# Designing a nanobody against a Halobacillus DUF664 protein

How can one binder satisfy a surface that mixes greasy side chains with charged and polar ones? This site on a DUF664 domain-containing protein from Halobacillus combines hydrophobic helix faces, an exposed tryptophan, and loops bearing aspartate and asparagine. Covering the nonpolar parts displaces water, but any polar group buried along the way needs a new partner.

Target sequence: MALIFYEVESEKAFTSKIGELVWMMNHVRSVTVEEVRYLTVEALDQREDGGNSIGALLLHTAAIEYVHQVISFEHRDLNEKEAEQWGAALTLGEDAAEAIHSRPASFYIKQLEDVRSGTLERLKEKGDEWLFEQRTWPNGLVHNPYYLWFHVMEDEINHRGQIRALVRKSKSMN

Starting nanobody (VHH): QVQLVETGGGLVQPGGSLRLSCTASGFTFIVYPATWYRQAPGKQRELVAVISPSGGSTNYTDSVRGRFTISRDNTKNMVYLQMNSLKPEDTAVYYCNVGSADSWGQGTQVTVSS

Predicted complex (target, then binder):
């Protein structure tokens, strides 16, 4: 059982702003994992009217984080192998429904953990100035790695709301 | 291979409406912001609208704010531009671009004329 503390602080292995970002990402993740840790395969596979299952949303969360590793650290899009591995989880919908099912909670949690481990490894190599490194997409829009990693967390929080709704619906039907 | 294909243009009377569509392929669509640009004869291409990767944040050039709505469907790799209350000044070739793409599509002609 993990203790949750509500005092944002910089995680020790990182520089100041990166460490605060890591704290927030880990807090969000711990809440996500607690929502799903004890769900059955049936609950994880449940869909509403062509919507996404909890399992698909969990793998989507991992896929979004992985893509942002590639974009932010390596300055490239996914290669063909990566797109094949993560494509269904990224797009969601019918492709996800066909490809992502019949797995226990431990499978999804491990995917999330494995991707996060790679994220943390790469963030340990960066200083706070990297977060503010100005970048420009080909269409002229300006951004930085700080926006990219905030967006990863924003996406997880949004989908956690969808997961919570599915969990509540599953419990009320029993 | 990166491809962008715009459709939905046409001839319309002032005050009319059109909905433009953009199909994107060959890259990881969902992680990039999308934009609509337009280019009138003899003018430089100008930004019209932008939408964030998730679709949760939009912005517009002042001349179209309140009349145009950008949206996206990440499950279909589609970007849309709903154009209402069209004016002759909106006459242009409209192009979409998604953040990673160095290439442009053919565009789609919008002509607003009485």
């Amino acid at each position: 059982m993990a203790l949750i503390f509500y005092e944002v602080e910089s995680e020790k292995a990182f520089t100041s702003k990166i460490g605060e970002l890591v704290w927030m990402m880990n807090h969000v993740r711990s809440v996500t994992v607690e929502e799903v840790r004890y769900l059955t395969v049936e609950a994880l596979d449940q869909r509403e009217d062509g919507g996404n299952s909890i399992g698909a949303l969990l793998l989507h969360t991992a896929a979004i984080e992985y893509v942002h590793q590639v974009i932010s650290f390596e300055h490239r899009d996914l290669n063909e192998k990566e797109a094949e591995q993560w494509g269904a989880a990224l797009t969601l919908g019918e492709d996800a429904a066909e490809a992502i099912h019949s797995r226990p909670a431990s499978f999804y949690i491990k995917q999330l953990e494995d991707v996060r481990s790679g994220t943390l490894e790469r963030l340990k190599e960066k200083g706070d100035e990297w977060l503010f490194e100005q970048r420009t997409w080909p269409n002229g829009l300006v951004h930085n790695p700080y926006y990219l990693w905030f967006h990863v967390m924003e996406d997880e929080i949004n989908h956690r709301g969808q997961i919570r709704a599915l969990v509540r619906k599953s419990k009320s039907m029993n | 291979q990166v491809q962008l294909v715009e459709t939905g243009g046409g001839l319309v009377q002032p005050g009319g409406s059109l909905r433009l569509s953009c199909t994107a392929s060959g890259f990881t669509f969902i992680v990039y912001p999308a934009t609509w640009y337009r280019q009138a004869p003899g003018k430089q291409r100008e930004l019209v609208a932008v939408i964030s990767p998730s679709g949760g944040s939009t912005n517009y050039t002042d001349s179209v704010r309140g009349r145009f709505t950008i949206s996206r469907d990440n499950t279909k790799n589609m970007v849309y531009l709903q154009m209402n209350s069209l004016k002759p000044e909106d006459t242009a070739v409209y192009y979409c671009n998604v953040g990673s793409a160095d290439s442009w599509g053919q565009g789609t002609q919008v002509t607003v004329s009485s």

All structures and binding outcomes here are computed, and none comes from an assay. Numbering is sequential along each chain, with no antibody scheme.

At the start, the nanobody's CDR1 lies across the target's Val67, His68, Ile71, Asp77, Leu90, Trp137 and Leu141, while its Thr35, Tyr37 and Asn97 gather around the target's Asn139. Each mutant is made from the running best and compared with it. Mutations are always in the nanobody.

## CDR1 and the base of CDR3

What does threonine in place of Val98, in CDR3, do?

Prediction: Computed binding goes up sharply, and this mutant becomes the running best. Valine has no steady target contact, and the similarly shaped but polar threonine only grazes the target's Asn139. Elsewhere, the nanobody's Tyr32 gives up packing on the target's Ile71 but gains a hydrogen bond to its Asp77. The nanobody's Ser100 also meets Asp77, and its Pro33 backbone bonds to Asn139. The benefit is probably indirect, through the seating of the loops.

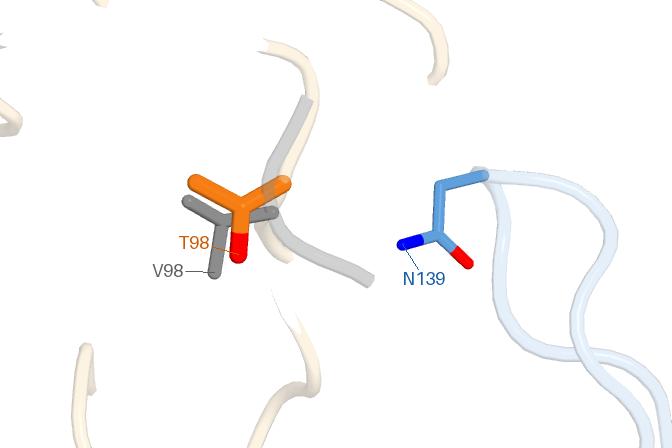
Threonine in place of Val98 near the target's Asn139, with the old side chain gray, the new one orange and target residues blue. The close-ups each come from a single predicted structure, whose polar contacts are dashed; the text counts only contacts that most of the models share.

How does aspartate in place of Ile30, in CDR1, fare?

Prediction: Predicted affinity falls steeply. Isoleucine rests on the target's Ile64 and Leu90. Aspartate instead hydrogen bonds to the target's His60 and, through its backbone, His151, but comes close to the target's Asp155. Charge repulsion and lost hydrophobic contact plausibly outweigh the new bonds.

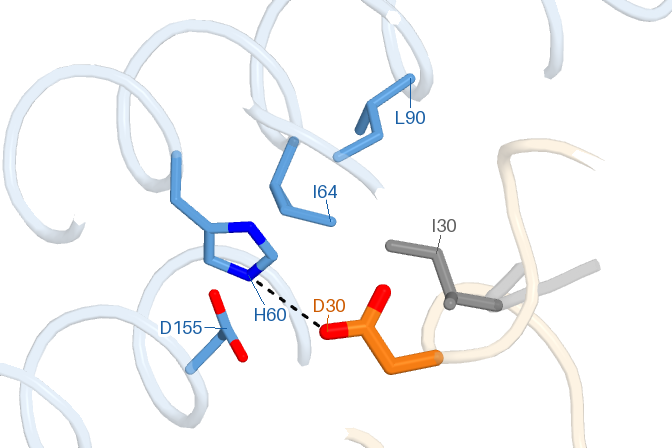
Aspartate in place of Ile30, with the target's His60, Ile64, Leu90 and Asp155.

What about leucine in place of Ile30 together with tryptophan in place of Tyr32?

Prediction: The pair is far inferior by the score. No reliable bound arrangement emerges, so new contacts cannot be read. Tryptophan is bulkier than tyrosine and lacks its hydroxyl, which might disturb the fit at the target's Asp77 and Trp137, but this mutant cannot separate the two mutations.

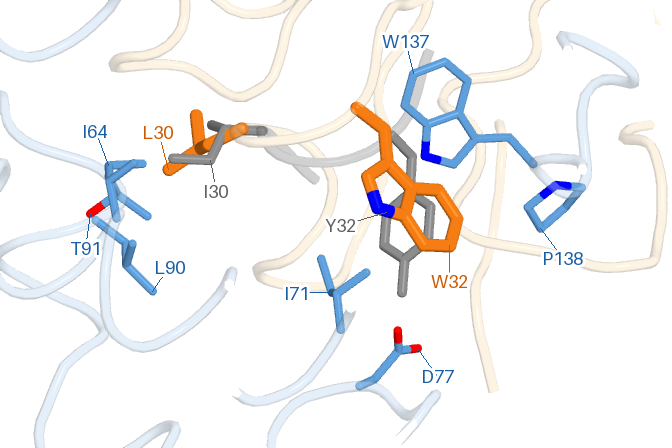
Leucine in place of Ile30 and tryptophan in place of Tyr32, with target residues including Ile64, Asp77, Leu90 and Trp137.

What follows from phenylalanine in place of Tyr32 plus glutamine in place of Ala34?

Prediction: Computed binding goes down. Phenylalanine still lies against the target's Asp77 and Trp137 and adds Ile71, but cannot hydrogen bond to Asp77. Glutamine, like alanine, hardly reaches the target's Asn139. The missing hydroxyl is a plausible cause, though glutamine may contribute.

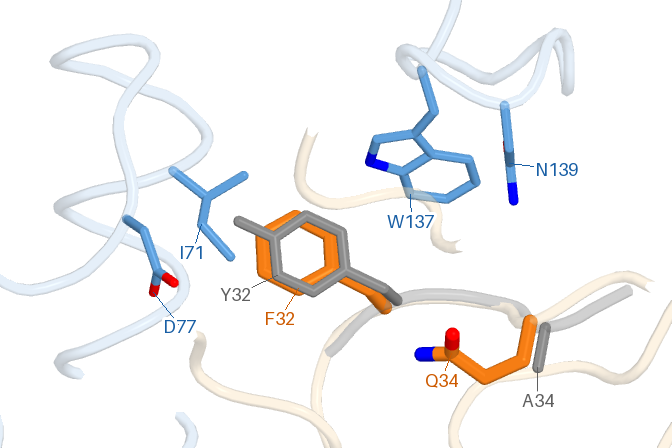
Phenylalanine in place of Tyr32 and glutamine in place of Ala34, with the target's Ile71, Asp77, Trp137 and Asn139.

How does leucine in place of Ile30 combine with glutamate in place of Ser100, in CDR3?

Prediction: The predicted effect is strongly negative. Leucine keeps isoleucine's contacts with the target's Ile64 and Leu90. Glutamate, however, brings a negative charge beside the target's Asp77, where serine sat, and the nanobody's Tyr32 loses its hold on that aspartate. Repulsion seems the likeliest explanation.

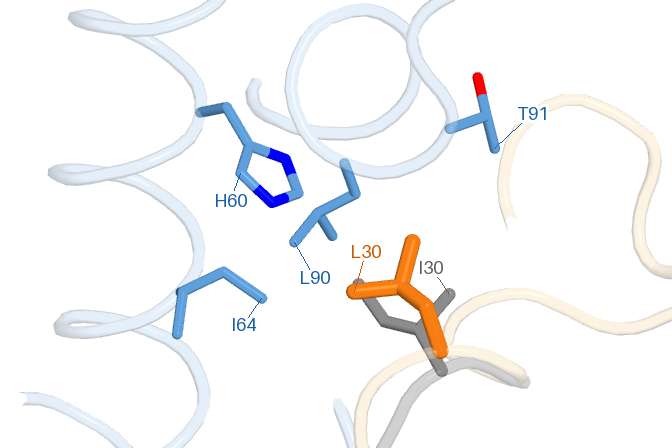
Leucine in place of Ile30, with the target's His60, Ile64, Leu90 and Thr91.

## The loops around the target's aromatic residues

What happens with glutamate in place of Pro53, in CDR2, and isoleucine in place of Asn97, in CDR3?

Prediction: Predicted affinity rises, and both mutations join Thr98 in the running best. Proline merely brushes the target's Tyr147, whereas the longer glutamate hydrogen bonds to it and lies against both it and the target's His151. Isoleucine keeps asparagine's packing on the target's Asn139 and adds a backbone hydrogen bond. Either mutation, or both, could supply the gain.

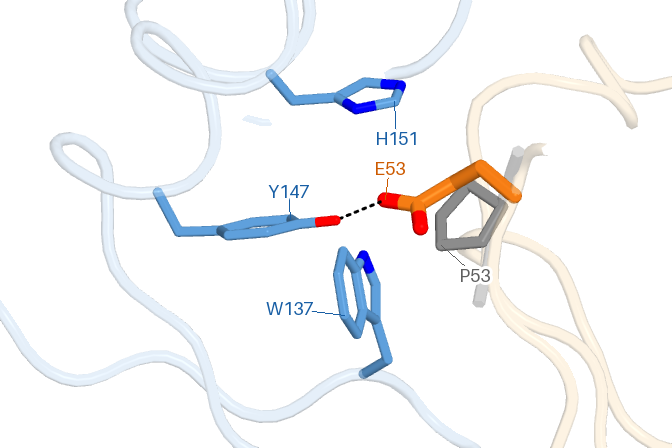
Glutamate in place of Pro53, with the target's Trp137, Tyr147 and His151.

What is the effect of lysine in place of Tyr32?

Prediction: This mutant is inferior by the score. Lysine still touches the target's Ile71 and Trp137, and turns the hydrogen bond with Asp77 into a salt bridge. Nearby, the nanobody's Thr28 loses its backbone bond to Asp77, and its Val31 leaves Ile71. A flexible chain may support CDR1 less well than tyrosine's ring.

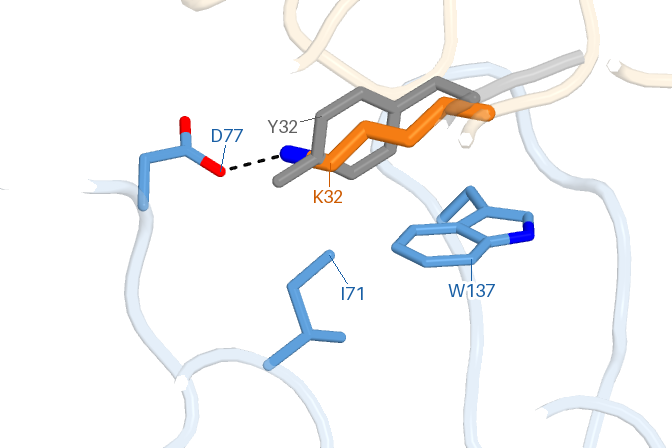
Lysine in place of Tyr32, with the target's Ile71, Asp77 and Trp137.

What comes of tyrosine in place of Pro33 with glutamine in place of Thr35, both in CDR1?

Prediction: The pair is predicted to be very harmful. Proline sits on the target's Trp137 and Leu141 and bonds through its backbone to Asn139; tyrosine keeps only Leu141 and adds Tyr147. Glutamine hydrogen bonds to Asn139 but loses threonine's packing there and on Leu141. The nanobody's Tyr32 and Tyr37 also lose hydrogen bonds, suggesting that the larger residues unsettle their neighbors.

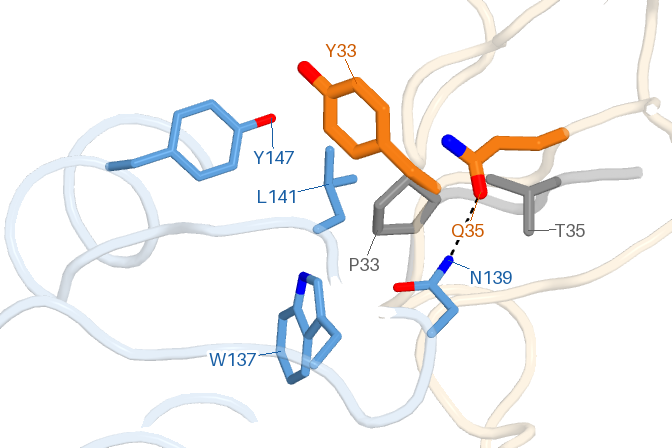
Tyrosine in place of Pro33 and glutamine in place of Thr35, with the target's Trp137, Asn139, Leu141 and Tyr147.

## CDR1 between the helices and the strands

How does arginine in place of Ile30 compare?

Prediction: Computed binding is about level, and isoleucine stays. Arginine's long stem preserves contact with the target's Ile64 and Leu90 and adds His60, while the residue hydrogen bonds to the backbone of the target's Leu90 and Thr91. The cost of shedding water, and the nanobody's Val31 slipping off the target's Ile71, may cancel those gains.

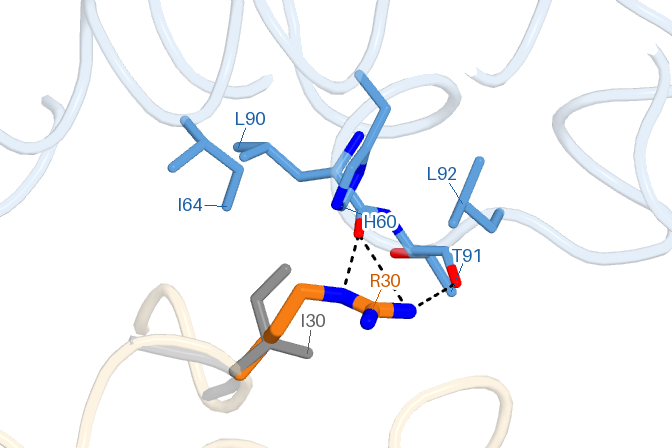
Arginine in place of Ile30, with the target's His60, Ile64, Leu90, Thr91 and Leu92.

And leucine in place of Ile30 on its own?

Prediction: It is predicted to be harmless, with no gain to carry forward. Leucine holds the target's Leu90, though not Ile64. This tolerance suggests that tryptophan at 32 and glutamate at 100 drove the losses in the earlier pairs, although those came from a different running best.

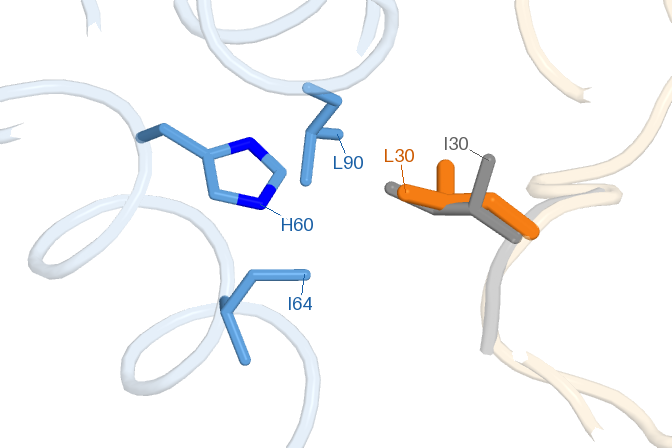
Leucine in place of Ile30, with the target's His60, Ile64 and Leu90.

What do isoleucine in place of Pro33 and glycine in place of Ala34 do together?

Prediction: Predicted affinity falls a long way. The model finds no dependable placement, so contacts cannot explain the result. Replacing a rigid proline and adding a flexible glycine could loosen the stretch of CDR1 that meets the target's Trp137, Asn139 and Leu141.

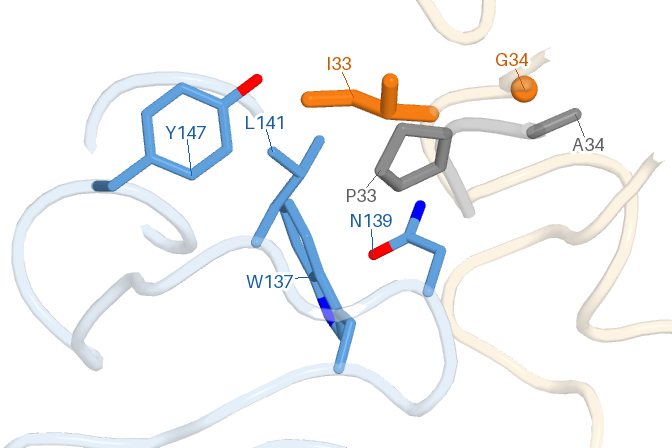
Isoleucine in place of Pro33 and glycine in place of Ala34, with the target's Trp137, Asn139, Leu141 and Tyr147.

What about leucine in place of Pro33 with phenylalanine in place of Thr98?

Prediction: Computed binding goes down heavily. Leucine retains proline's contacts and adds the target's Tyr147, while phenylalanine only skims the target's Pro138 and Asn139. The nanobody's Thr35 loses its packing on Asn139, and its Ile97 a backbone bond to that residue. Loop shape may have suffered, but neither mutation can be singled out.

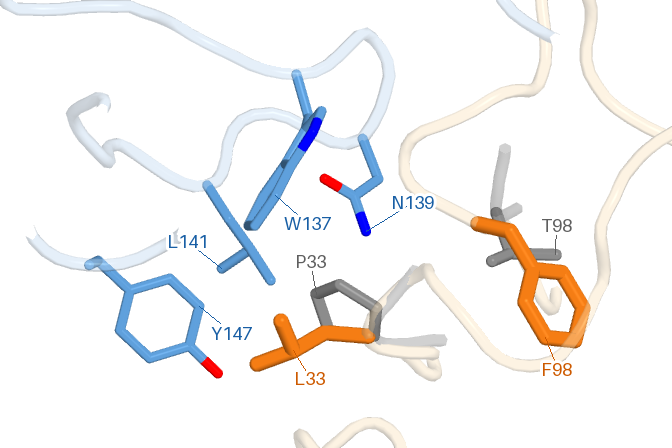
Leucine in place of Pro33 and phenylalanine in place of Thr98, with the target's Trp137, Asn139, Leu141 and Tyr147.

What does lysine in place of Phe27, in CDR1, bring?

Prediction: The predicted effect is positive, and Lys27 enters the running best. Phenylalanine makes only glancing contact with the target's Asp77. Lysine lies along the target's helix at Ala83 and Gly87 and forms a salt bridge with its Asp95. The nanobody's Thr28 shifts its packing from the target's Val67 to Asp77 and Leu78, losing a backbone bond. The new packing and charge pair appear to more than repay that loss.

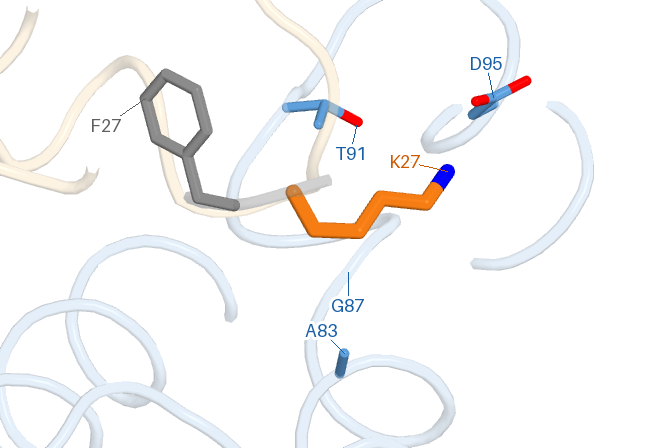
Lysine in place of Phe27, with the old binder laid onto the new pose and the target's Ala83, Gly87, Thr91 and Asp95.

How does asparagine in place of Tyr32 fare?

Prediction: The mutation is predicted to be highly harmful. Tyrosine spans the target's Ile71, Asp77 and Trp137; asparagine touches and hydrogen bonds to Trp137 alone. It is probably too short to bridge them.

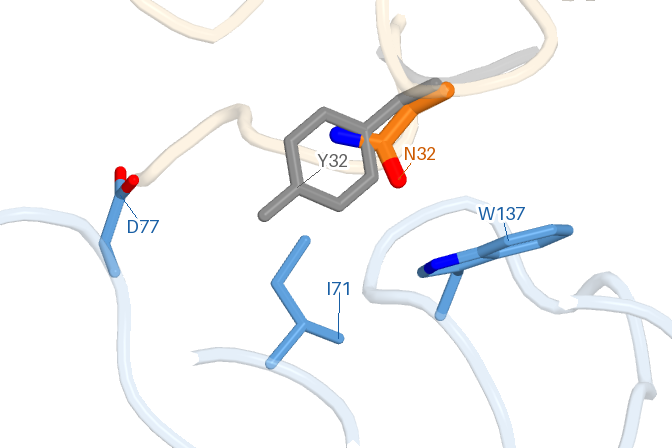
Asparagine in place of Tyr32, with the target's Ile71, Asp77 and Trp137.

## CDR3 and the helix-facing side of CDR1

What happens with phenylalanine in place of Ser100?

Prediction: Predicted affinity falls. Serine now scarcely meets the target's Asp77, while phenylalanine presses against its His75, Arg76 and Asp77. The added contact does not explain the decline, though a large nonpolar ring may be a poor substitute for water around these polar residues.

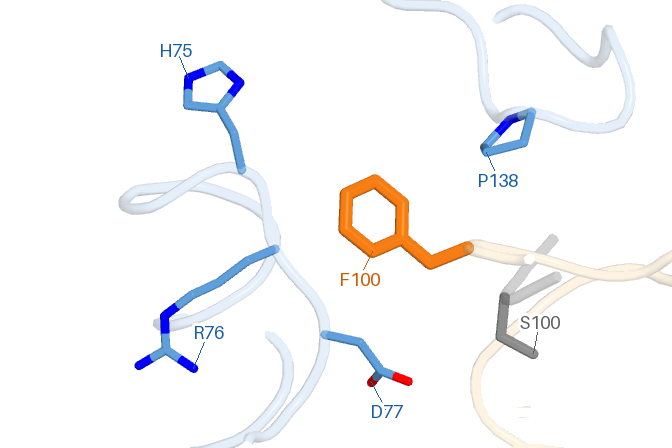
Phenylalanine in place of Ser100, with the target's His75, Arg76, Asp77 and Pro138.

What is the result of tryptophan in place of Ile30?

Prediction: The mutant is inferior by the score. In this running best, isoleucine only lightly touches the target's His60, Ile64 and Leu90. Tryptophan settles against His60, Leu92 and His159 instead. Its broad, rigid ring may fit less comfortably than the slimmer isoleucine, leucine or arginine.

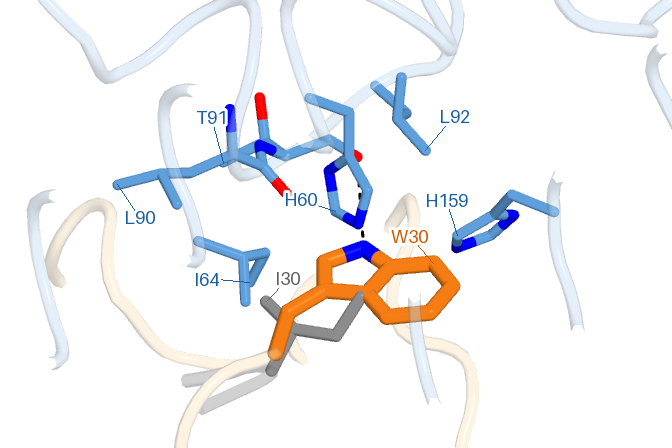
Tryptophan in place of Ile30, with target residues including His60, Leu90, Leu92 and His159.

What does leucine in place of Gly99, in CDR3, do?

Prediction: The predicted effect is severely negative. Glycine just skirts the target's Trp137, Pro138 and Asn139, and with leucine the complex cannot be modelled with confidence. There may be no room for the side chain, or the loop may need glycine's backbone freedom.

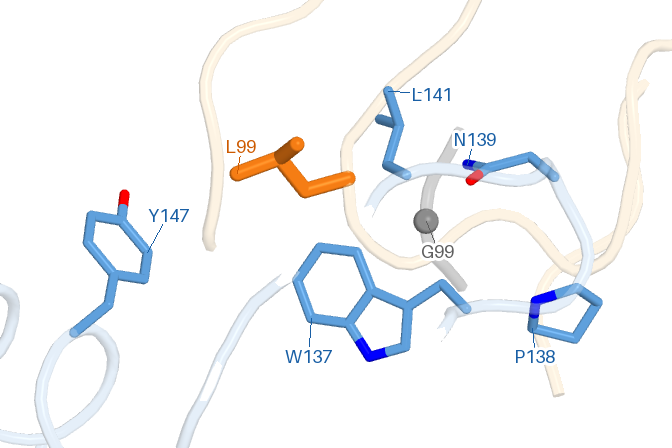
Leucine in place of Gly99, with target residues including Trp137, Pro138 and Asn139.

How does leucine in place of Ile30 behave now that Lys27 is present?

Prediction: Computed binding is essentially unchanged, so isoleucine remains. Leucine rests on the target's Leu90, replacing isoleucine's faint contacts with His60, Ile64 and Leu90. The two isomers again seem interchangeable.

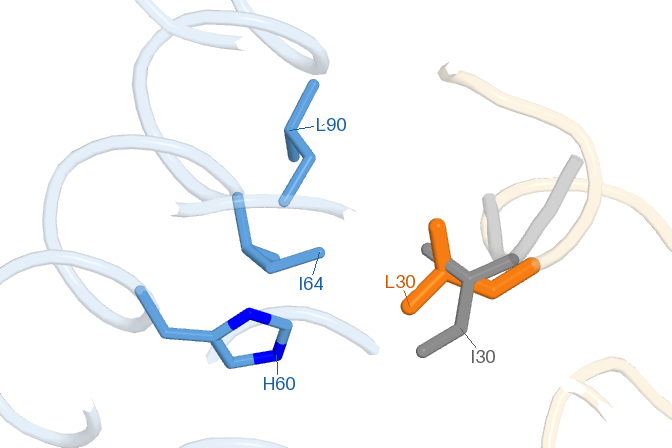
Leucine in place of Ile30, with the target's His60, Ile64 and Leu90.

## What this target wants

The best design overall carries Lys27, Glu53, Ile97 and Thr98. Its predicted affinity is far above that of the starting nanobody, and its interface is modelled with confidence.

Final nanobody: QVQLVETGGGLVQPGGSLRLSCTASGKTFIVYPATWYRQAPGKQRELVAVISESGGSTNYTDSVRGRFTISRDNTKNMVYLQMNSLKPEDTAVYYCITGSADSWGQGTQVTVSS

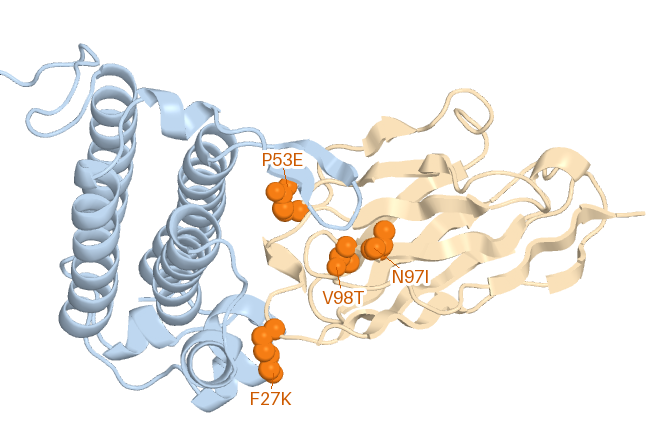
The whole final complex, with the target pale blue, the nanobody pale orange and side chains that differ from the start as orange spheres.

The predictions favor a core built on CDR1. The nanobody's Tyr32 offers a ring to the target's Ile71 and Trp137 and a hydroxyl to its Asp77, which the nanobody's Thr28 also bonds to. Compact Pro33, Thr35 and Val50 cover the target's Leu141, and Val31 meets its Val67. The nanobody's Pro33, Thr35 and Tyr37 hydrogen bond to the target's Asn139. Every mutant replacing Pro33 scores far lower, though each has a second mutation.

Around that core, they favor lysine at nanobody position 27 for the target's Asp95, and glutamate at 53 for its Tyr147 and His151, tested only together with isoleucine at 97. CDR3 does best with threonine at 98, glycine at 99 and a small, neutral serine at 100. Position 30 accepts isoleucine, leucine or arginine.

They disfavor replacing Tyr32, adding bulk at 99 or 100, putting tryptophan at 30, and bringing acidic side chains close to the target's Asp77 or Asp155.